Tuning a minibinder against a MIF4G domain

The site on this target, a MIF4G domain-containing protein from Rotaria, posed a problem of mixed chemistry. Its helices presented aliphatic and aromatic side chains, with lysines and other polar residues close by. A binder had to cover the greasy surface while leaving the polar groups either a partner or access to water.

The target sequence was: MVHARGILASAIIQAQEKSPNKTNVYAAFICIINPKFPQISQLICKRAISLYRESFMANERKKTFIMIKFLAHLINQRMLHEKIAFQILDVLLRNVSSNSVKLAIRFLNQCGQK

The starting binder, 78 residues long, was: SVKIKKKDLFPPLEFLAEERVKAKKKKKGKDDKDYDEEKEKEKFLKEIEKLFYEENKDNDDYFSSEEIQKFVEKLLKL

The predicted pose of the binder on its target:
Amino acid sequence: MVHARGILASAIIQAQEKSPNKTNVYAAFICIINPKFPQISQLICKRAISLYRESFMANERKKTFIMIKFLAHLINQRMLHEKIAFQILDVLLRNVSSNSVKLAIRFLNQCGQK
Amino acid sequence: SVKIKKKDLFPPLEFLAEERVKAKKKKKGKDDKDYDEEKEKEKFLKEIEKLFYEENKDNDDYFSSEEIQKFVEKLLKL
Repeated sequence: MVHARGILASAIIQAQEKSPNKTNVYAAFICIINPKFPQISQLICKRAISLYRESFMANERKKTFIMIKFLAHLINQRMLHEKIAFQILDVLLRNVSSNSVKLAIRFLNQCGQK
Repeated sequence: SVKIKKKDLFPPLEFLAEERVKAKKKKKGKDDKDYDEEKEKEKFLKEIEKLFYEENKDNDDYFSSEEIQKFVEKLLKL
């Protein structure tokens, strides 16, 4: 049971990474399963945050946006606290560059979509 | 209730089958000649697809929230 939850969490994350245009669908799926399977939802949220941090530190711009898009849609679904959005903006704007500003604008554009 | 298109759930199900096969390979050892990853992946995918269609016999393109929850409950027991 616990091992199967981890495998499902990984599968959802891989699907979102492969098809970022369907990020809202996968965020909705997580919201739907959360009442019965909150441990799966929590695991996906924790892994998505870790992947965002890893890709940002590795300077992988496309993957960074894919991950903060996922986090934005998870916040829109109330699967993550709103404070996470402000924490992301703080990181992106700490060392301002044209790339970090573009990421912040794109992230903000996602934070209101449902 | 929120509805999700059934076809949007196929990519995660394929990744799930891949991960399940990898996990079983670890249990049986890396050099097991009798372990055919592609055959085992197809077997798991068939079982998953059977559950997928069992939970939705109303002949539409969408899963309801309740159908998704029941599907996942059964999926976790495979």

All structures here were computed, and each effect on binding was inferred from how the modelled interface scored, not from a measurement. Every mutant carried one swap in the binder and was compared with the baseline, the best design up to that point.

1. Swapping valine 72 to phenylalanine, in the binder's third helix, made the modelled interface deteriorate sharply. Val72 had rested against the target's Phe29 and Phe37, whereas the mutant could not be placed on the target with confidence. There were thus no reliable new contacts to read, but a space that suited valine probably could not hold an aromatic ring. Valine stayed.

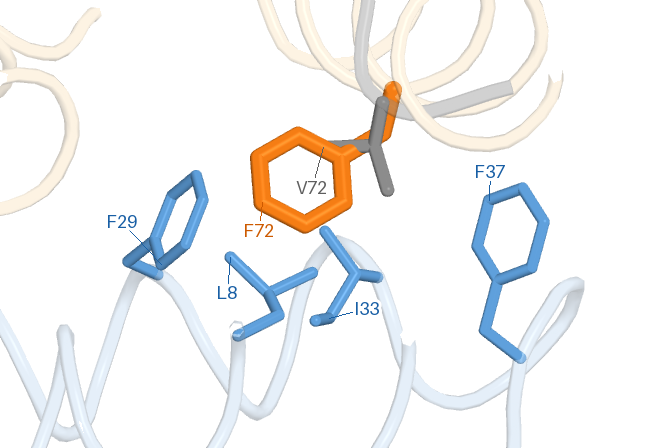
Valine 72 to phenylalanine, with the old side chain in gray, the new one in orange, and target residues Leu8, Phe29, Ile33 and Phe37 in blue. The close-ups each come from a single predicted structure, whose polar contacts are dashed; the text follows the consensus of the predictions, so the two can differ.

2. The swap of isoleucine 4 to threonine, in a loop near the binder's N terminus, caused the modelled interface to deteriorate. Ile4 had lain against target Phe29 and Ile32, while Thr4 only grazed target Val25 and Ile32. Binder Asp8 also lost its backbone hydrogen bond to target Tyr26. Threonine, shorter and more polar, seemed a poorer cover for this greasy patch, and the swap was dropped.

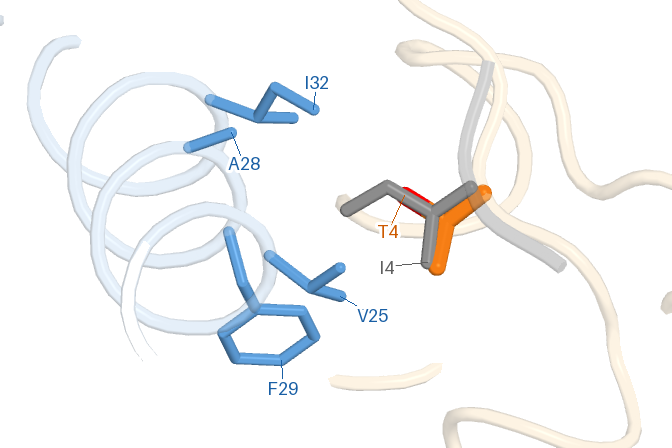
Isoleucine 4 to threonine, beside target Val25, Ala28, Phe29 and Ile32.

3. With the change of leucine 76 to tyrosine in the third helix, the modelled interface deteriorated. Both side chains met target Ala4, Arg5, Phe37 and Ile40, so the contacts did not explain the loss. A rigid ring tipped with a hydroxyl may have fitted less comfortably among the same neighbours. The baseline kept leucine.

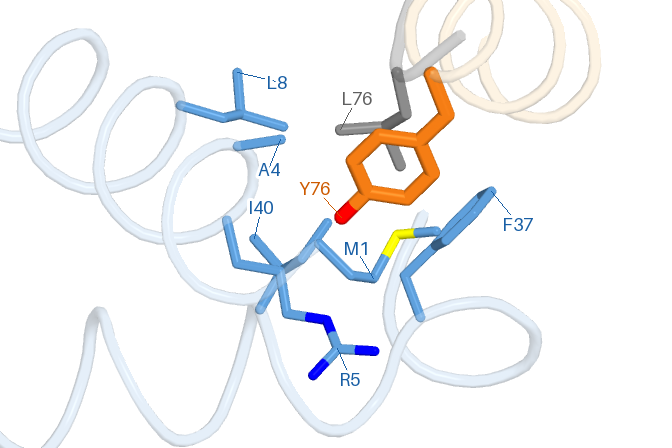
Leucine 76 to tyrosine, among target Ala4, Arg5, Phe37 and Ile40.

4. Changing glutamate 19 to asparagine, in the first helix, improved the modelled interface. Glu19 had leaned on target Ile7 and hydrogen-bonded to target Gln14, and Asn19 kept only the hydrogen bond. A short, neutral amide could plausibly serve Gln14 without the cost of drawing a charge partly out of water. This mutant became the baseline.

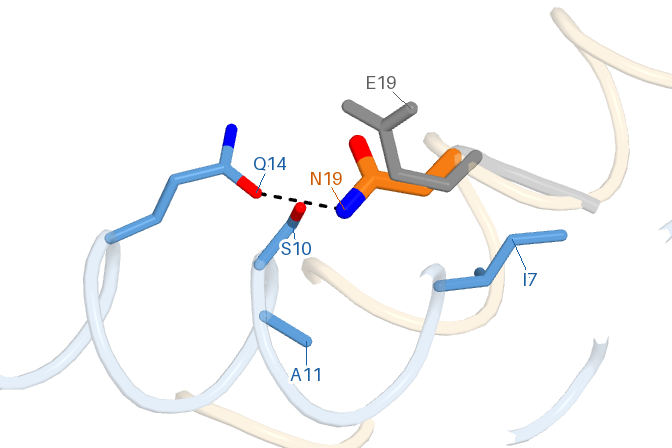
Glutamate 19 to asparagine, facing target Ile7, Ser10, Ala11 and Gln14.

5. When isoleucine 4 to threonine was tried on the Asn19 baseline, the modelled interface again deteriorated. Packing against target Phe29 and Ile32 gave way to faint contact with Val25 and Ile32. This time binder Asp8 stopped packing against target Lys22, and binder Ser65 left target Ile32. Since both attempts cost contacts elsewhere, Ile4 may have helped to seat this side of the binder. It was retained.

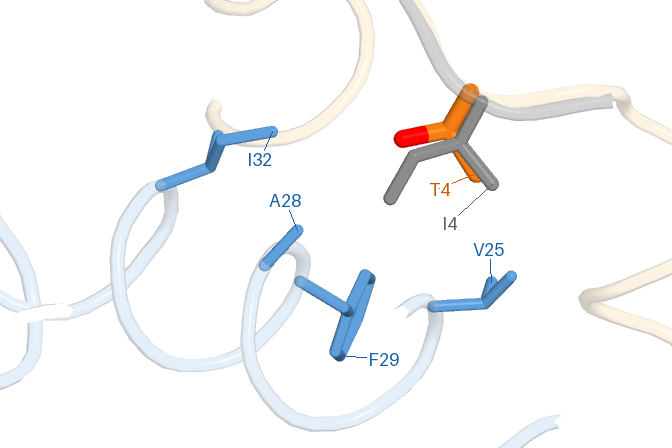
Isoleucine 4 to threonine, with target Val25, Ala28, Phe29 and Ile32.

6. The swap of glutamate 73 to asparagine, in the third helix, left the modelled interface about the same. Glu73 had formed a salt bridge with target Lys36 and touched target Phe37, and Asn73 kept only the latter contact. The ion pair apparently added little, as is common where water competes for the charges. The baseline was unchanged.

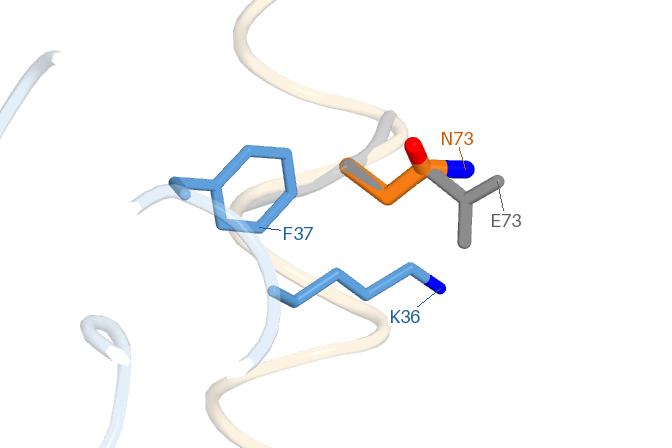
Glutamate 73 to asparagine, near target Lys36 and Phe37.

7. After the change of arginine 20 to histidine in the first helix, the modelled interface held steady. Each side chain merely brushed target Ile7, which suggested a peripheral position with little to gain or lose. Arginine remained.

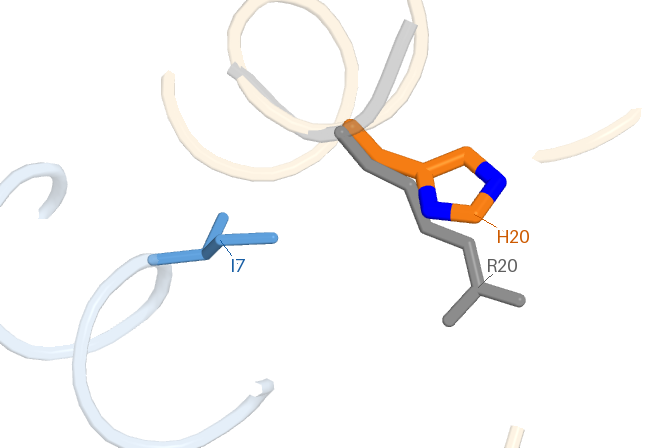
Arginine 20 to histidine, next to target Ile7.

8. Swapping valine 2 to glutamate, in the N-terminal loop, made no real difference to the modelled interface. Glu2 lay against target Ile32 just as Val2 had. So near the chain's end, glutamate could perhaps offer its methylene groups to the target while keeping its charge in water. The swap was not carried forward.

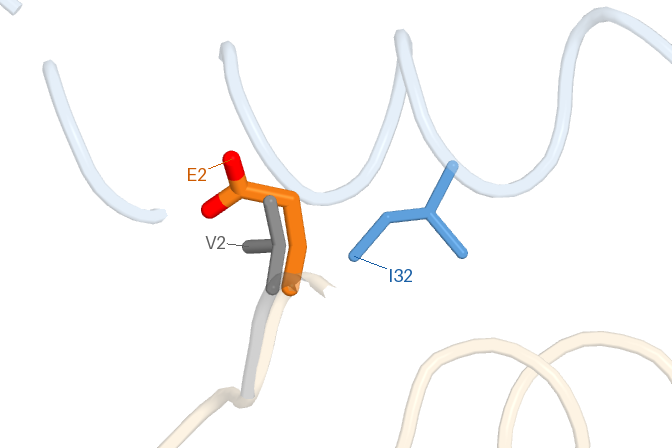
Valine 2 to glutamate, beside target Ile32.

9. With glutamine 69 to isoleucine, in the third helix, the modelled interface stayed level. Gln69 had hydrogen-bonded to the backbone of target Ile32. The isoleucine side chain could make no such bond and settled against target Lys36 instead. Either the new packing offset the loss or neither contact mattered much. Glutamine was kept.

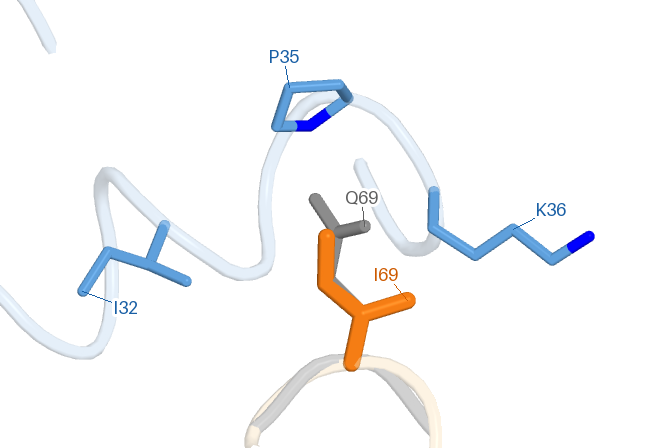
Glutamine 69 to isoleucine, near target Ile32, Pro35 and Lys36.

10. Changing leucine 16 to valine, in the first helix, left the modelled interface essentially unaltered. Leu16 had touched target Ile7 and Leu8, whereas Val16 touched target Leu8 and Ala11. Binder Asn19 and Arg20 took up contact with Ile7, possibly making up for valine's shorter reach. Leucine stayed in the baseline.

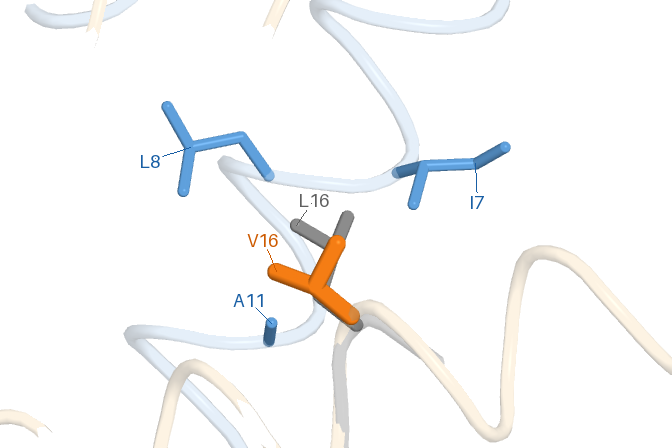
Leucine 16 to valine, facing target Ile7, Leu8 and Ala11.

11. The swap of asparagine 19 to histidine, in the first helix, made the modelled interface deteriorate. His19 preserved the hydrogen bond to target Gln14 and added packing against target Ile7, Ser10 and Ala11, so lost contacts were not the cause. Asparagine had now outdone both glutamate and histidine while touching less of the target, which suggested that a compact polar group suited this spot. Asn19 was retained.

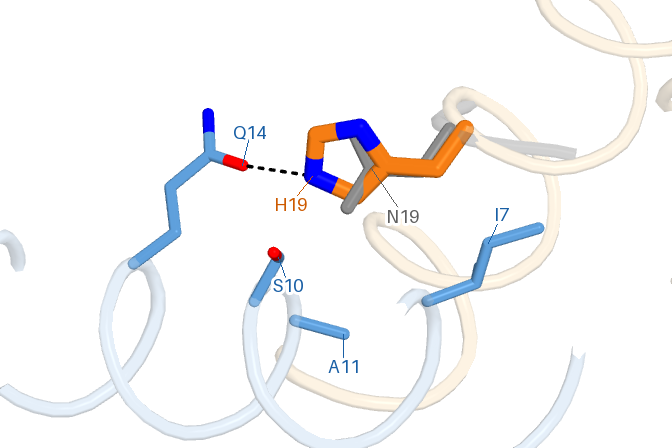
Asparagine 19 to histidine, with target Ile7, Ser10, Ala11 and Gln14.

12. On changing isoleucine 68 to alanine in the third helix, the modelled interface neither improved nor deteriorated. Ile68 had pressed against target Phe29 and Ile32, while Ala68 hardly reached those residues or Ile33. Binder Ser65 lost target Ile32 and binder Glu73 lost target Phe37, but binder Ile4 gained target Val25. The contacts did not readily explain why so much lost packing was tolerated. The baseline kept isoleucine.

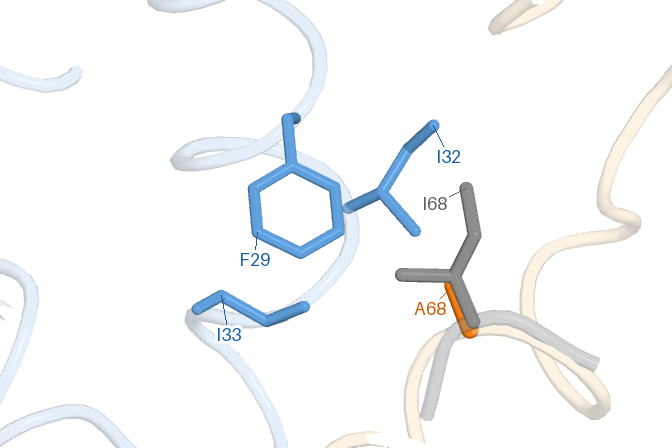
Isoleucine 68 to alanine, beside target Phe29, Ile32 and Ile33.

13. With the swap of proline 12 to leucine in the first helix, the modelled interface improved. In the baseline, Pro12 had sat against target Ala15 and Tyr26, whereas Leu12 reached target Ala11, Ile12 and Phe29. Binder Leu16 gained target Ala11 and binder Arg20 gained target Ile7, although binder Glu73 lost target Phe37. Leucine probably filled the hydrophobic space between the target's helices more fully. It also restored the backbone NH that proline lacks, which may have helped the binder's helix. This mutant, still carrying Asn19, became the baseline.

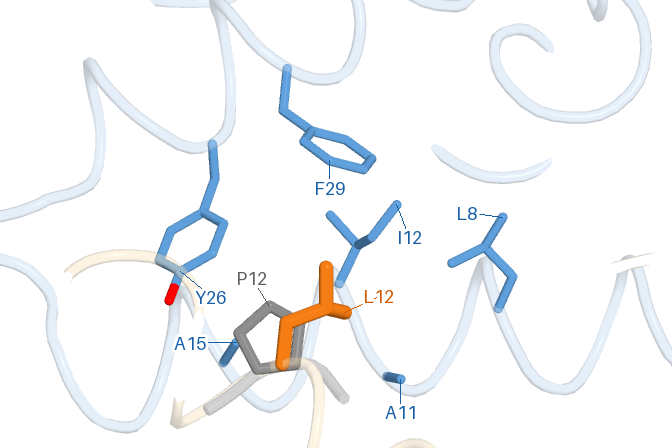
Proline 12 to leucine, among target Ala11, Ile12, Ala15, Tyr26 and Phe29.

14. Swapping proline 11 to phenylalanine, in the same helix, left the modelled interface much as it was. Pro11 had only skimmed target Ala15, Ser19 and Tyr26, while Phe11 made fuller contact with target Ala15, Lys18 and Ser19. That partly polar surface perhaps offered a hydrophobic ring little reward. Proline stayed.

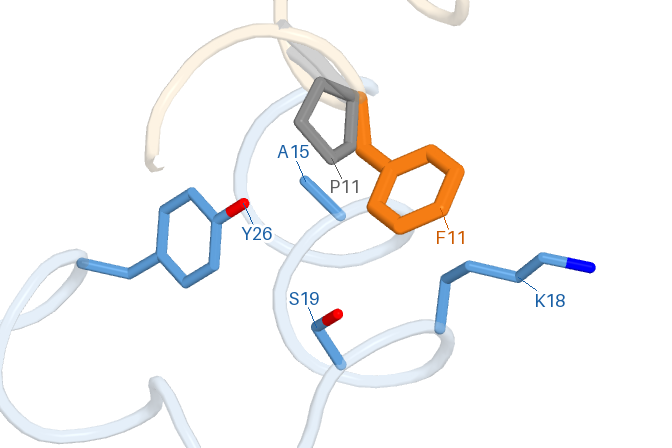
Proline 11 to phenylalanine, near target Ala15, Lys18, Ser19 and Tyr26.

15. The change of leucine 16 to isoleucine had no clear effect on the modelled interface. Ile16 kept leucine's contacts with target Leu8 and Ala11 but gave up target Ile7. Together with the valine mutant, this implied that the position accepted several aliphatic shapes. The swap was not adopted.

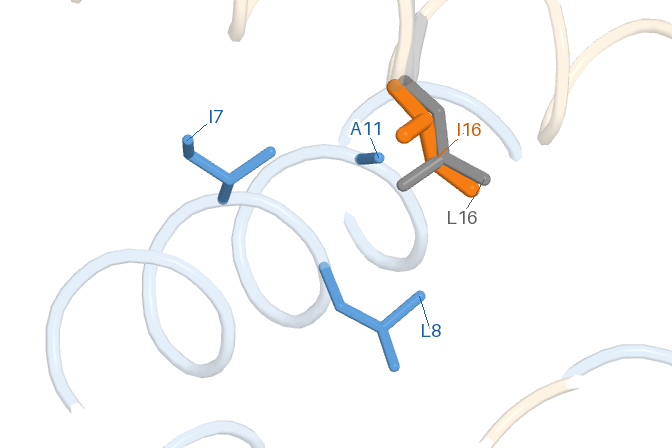
Leucine 16 to isoleucine, with target Ile7, Leu8 and Ala11.

16. When arginine 20 to histidine was tried on the Leu12 baseline, the modelled interface once more held steady. Arg20 now rested on target Ile7, and His20 reduced that to a glancing touch. This contact therefore seemed unlikely to account for the benefit of Leu12. Arginine was kept.

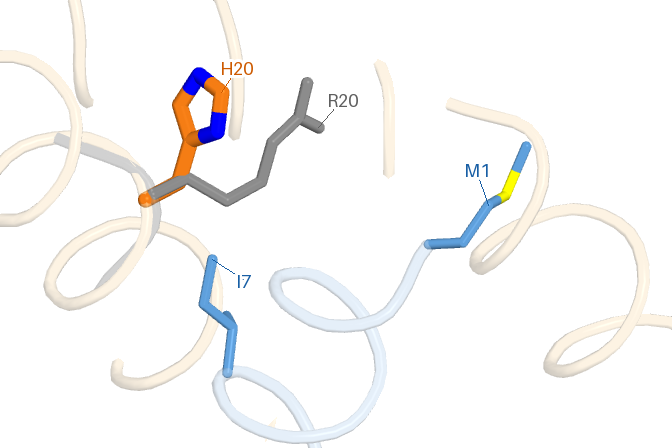
Arginine 20 to histidine, near target Met1 and Ile7.

17. With serine 65 to tyrosine, in the third helix, the modelled interface was about unchanged. Both side chains met target Ile32, so the large ring found no new partner. Binder Leu9 gained contact with target Tyr26, and binder Pro11 with target Ala15, without evident benefit. Serine remained.

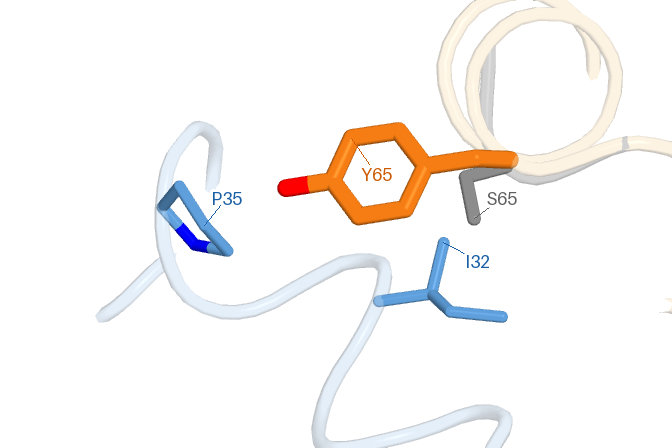
Serine 65 to tyrosine, beside target Ile32 and Pro35.

18. Changing aspartate 8 to asparagine, in the first helix, left the modelled interface on a par with the baseline. Asn8 kept the packing against target Lys22 and Val25 and the backbone hydrogen bond to target Tyr26, losing only the salt bridge to Lys22. Because the swap removed the charge while nearly preserving the shape, the charge itself appeared dispensable. Aspartate stayed.

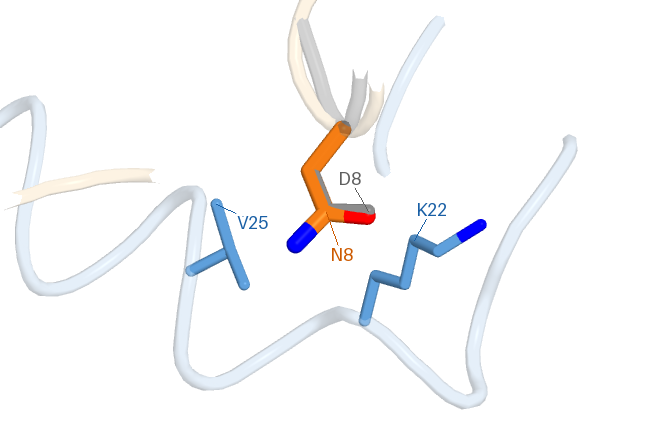
Aspartate 8 to asparagine, next to target Lys22 and Val25.

The best design overall was mutant 13, which combined glutamate 19 to asparagine with proline 12 to leucine. Its modelled interface was greatly improved over the start and was predicted with confidence.

Its sequence was: SVKIKKKDLFPLLEFLAENRVKAKKKKKGKDDKDYDEEKEKEKFLKEIEKLFYEENKDNDDYFSSEEIQKFVEKLLKL

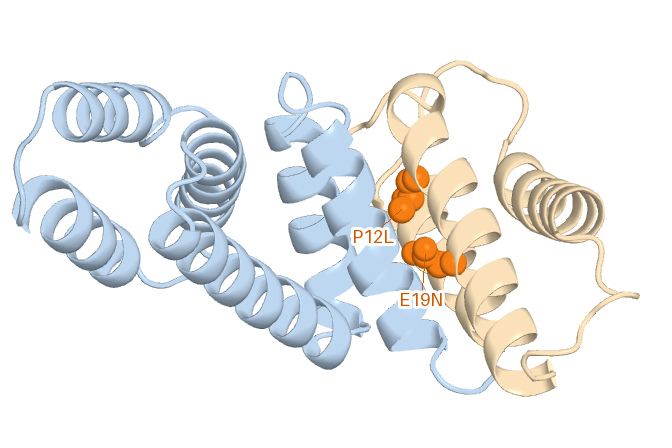
The whole final complex, with the target in pale blue, the binder in pale orange, and the side chains that differ from the start, Leu12 and Asn19, as orange spheres.

The predictions favored a binder that covered the hydrophobic surface around target Phe29, Ile32 and Phe37 with aliphatic side chains of the right size. Binder Ile4, Leu12, Val72 and Leu76 had the clearest support as carriers of the interface, while binder Leu9 and Phe15 also made contact but were never varied. Opposite target Gln14, the preferred residue at binder position 19 was asparagine, a small, neutral hydrogen-bonding partner.

Binder position 16 accepted leucine, valine or isoleucine, and positions 2, 11, 20, 65, 68 and 69 tolerated the swaps tried. The salt bridges from binder Asp8 and Glu73 could each be removed singly at little predicted cost. The choices to avoid in the binder were threonine at 4, proline at 12, glutamate or histidine at 19, tyrosine at 76 and, above all, phenylalanine at 72.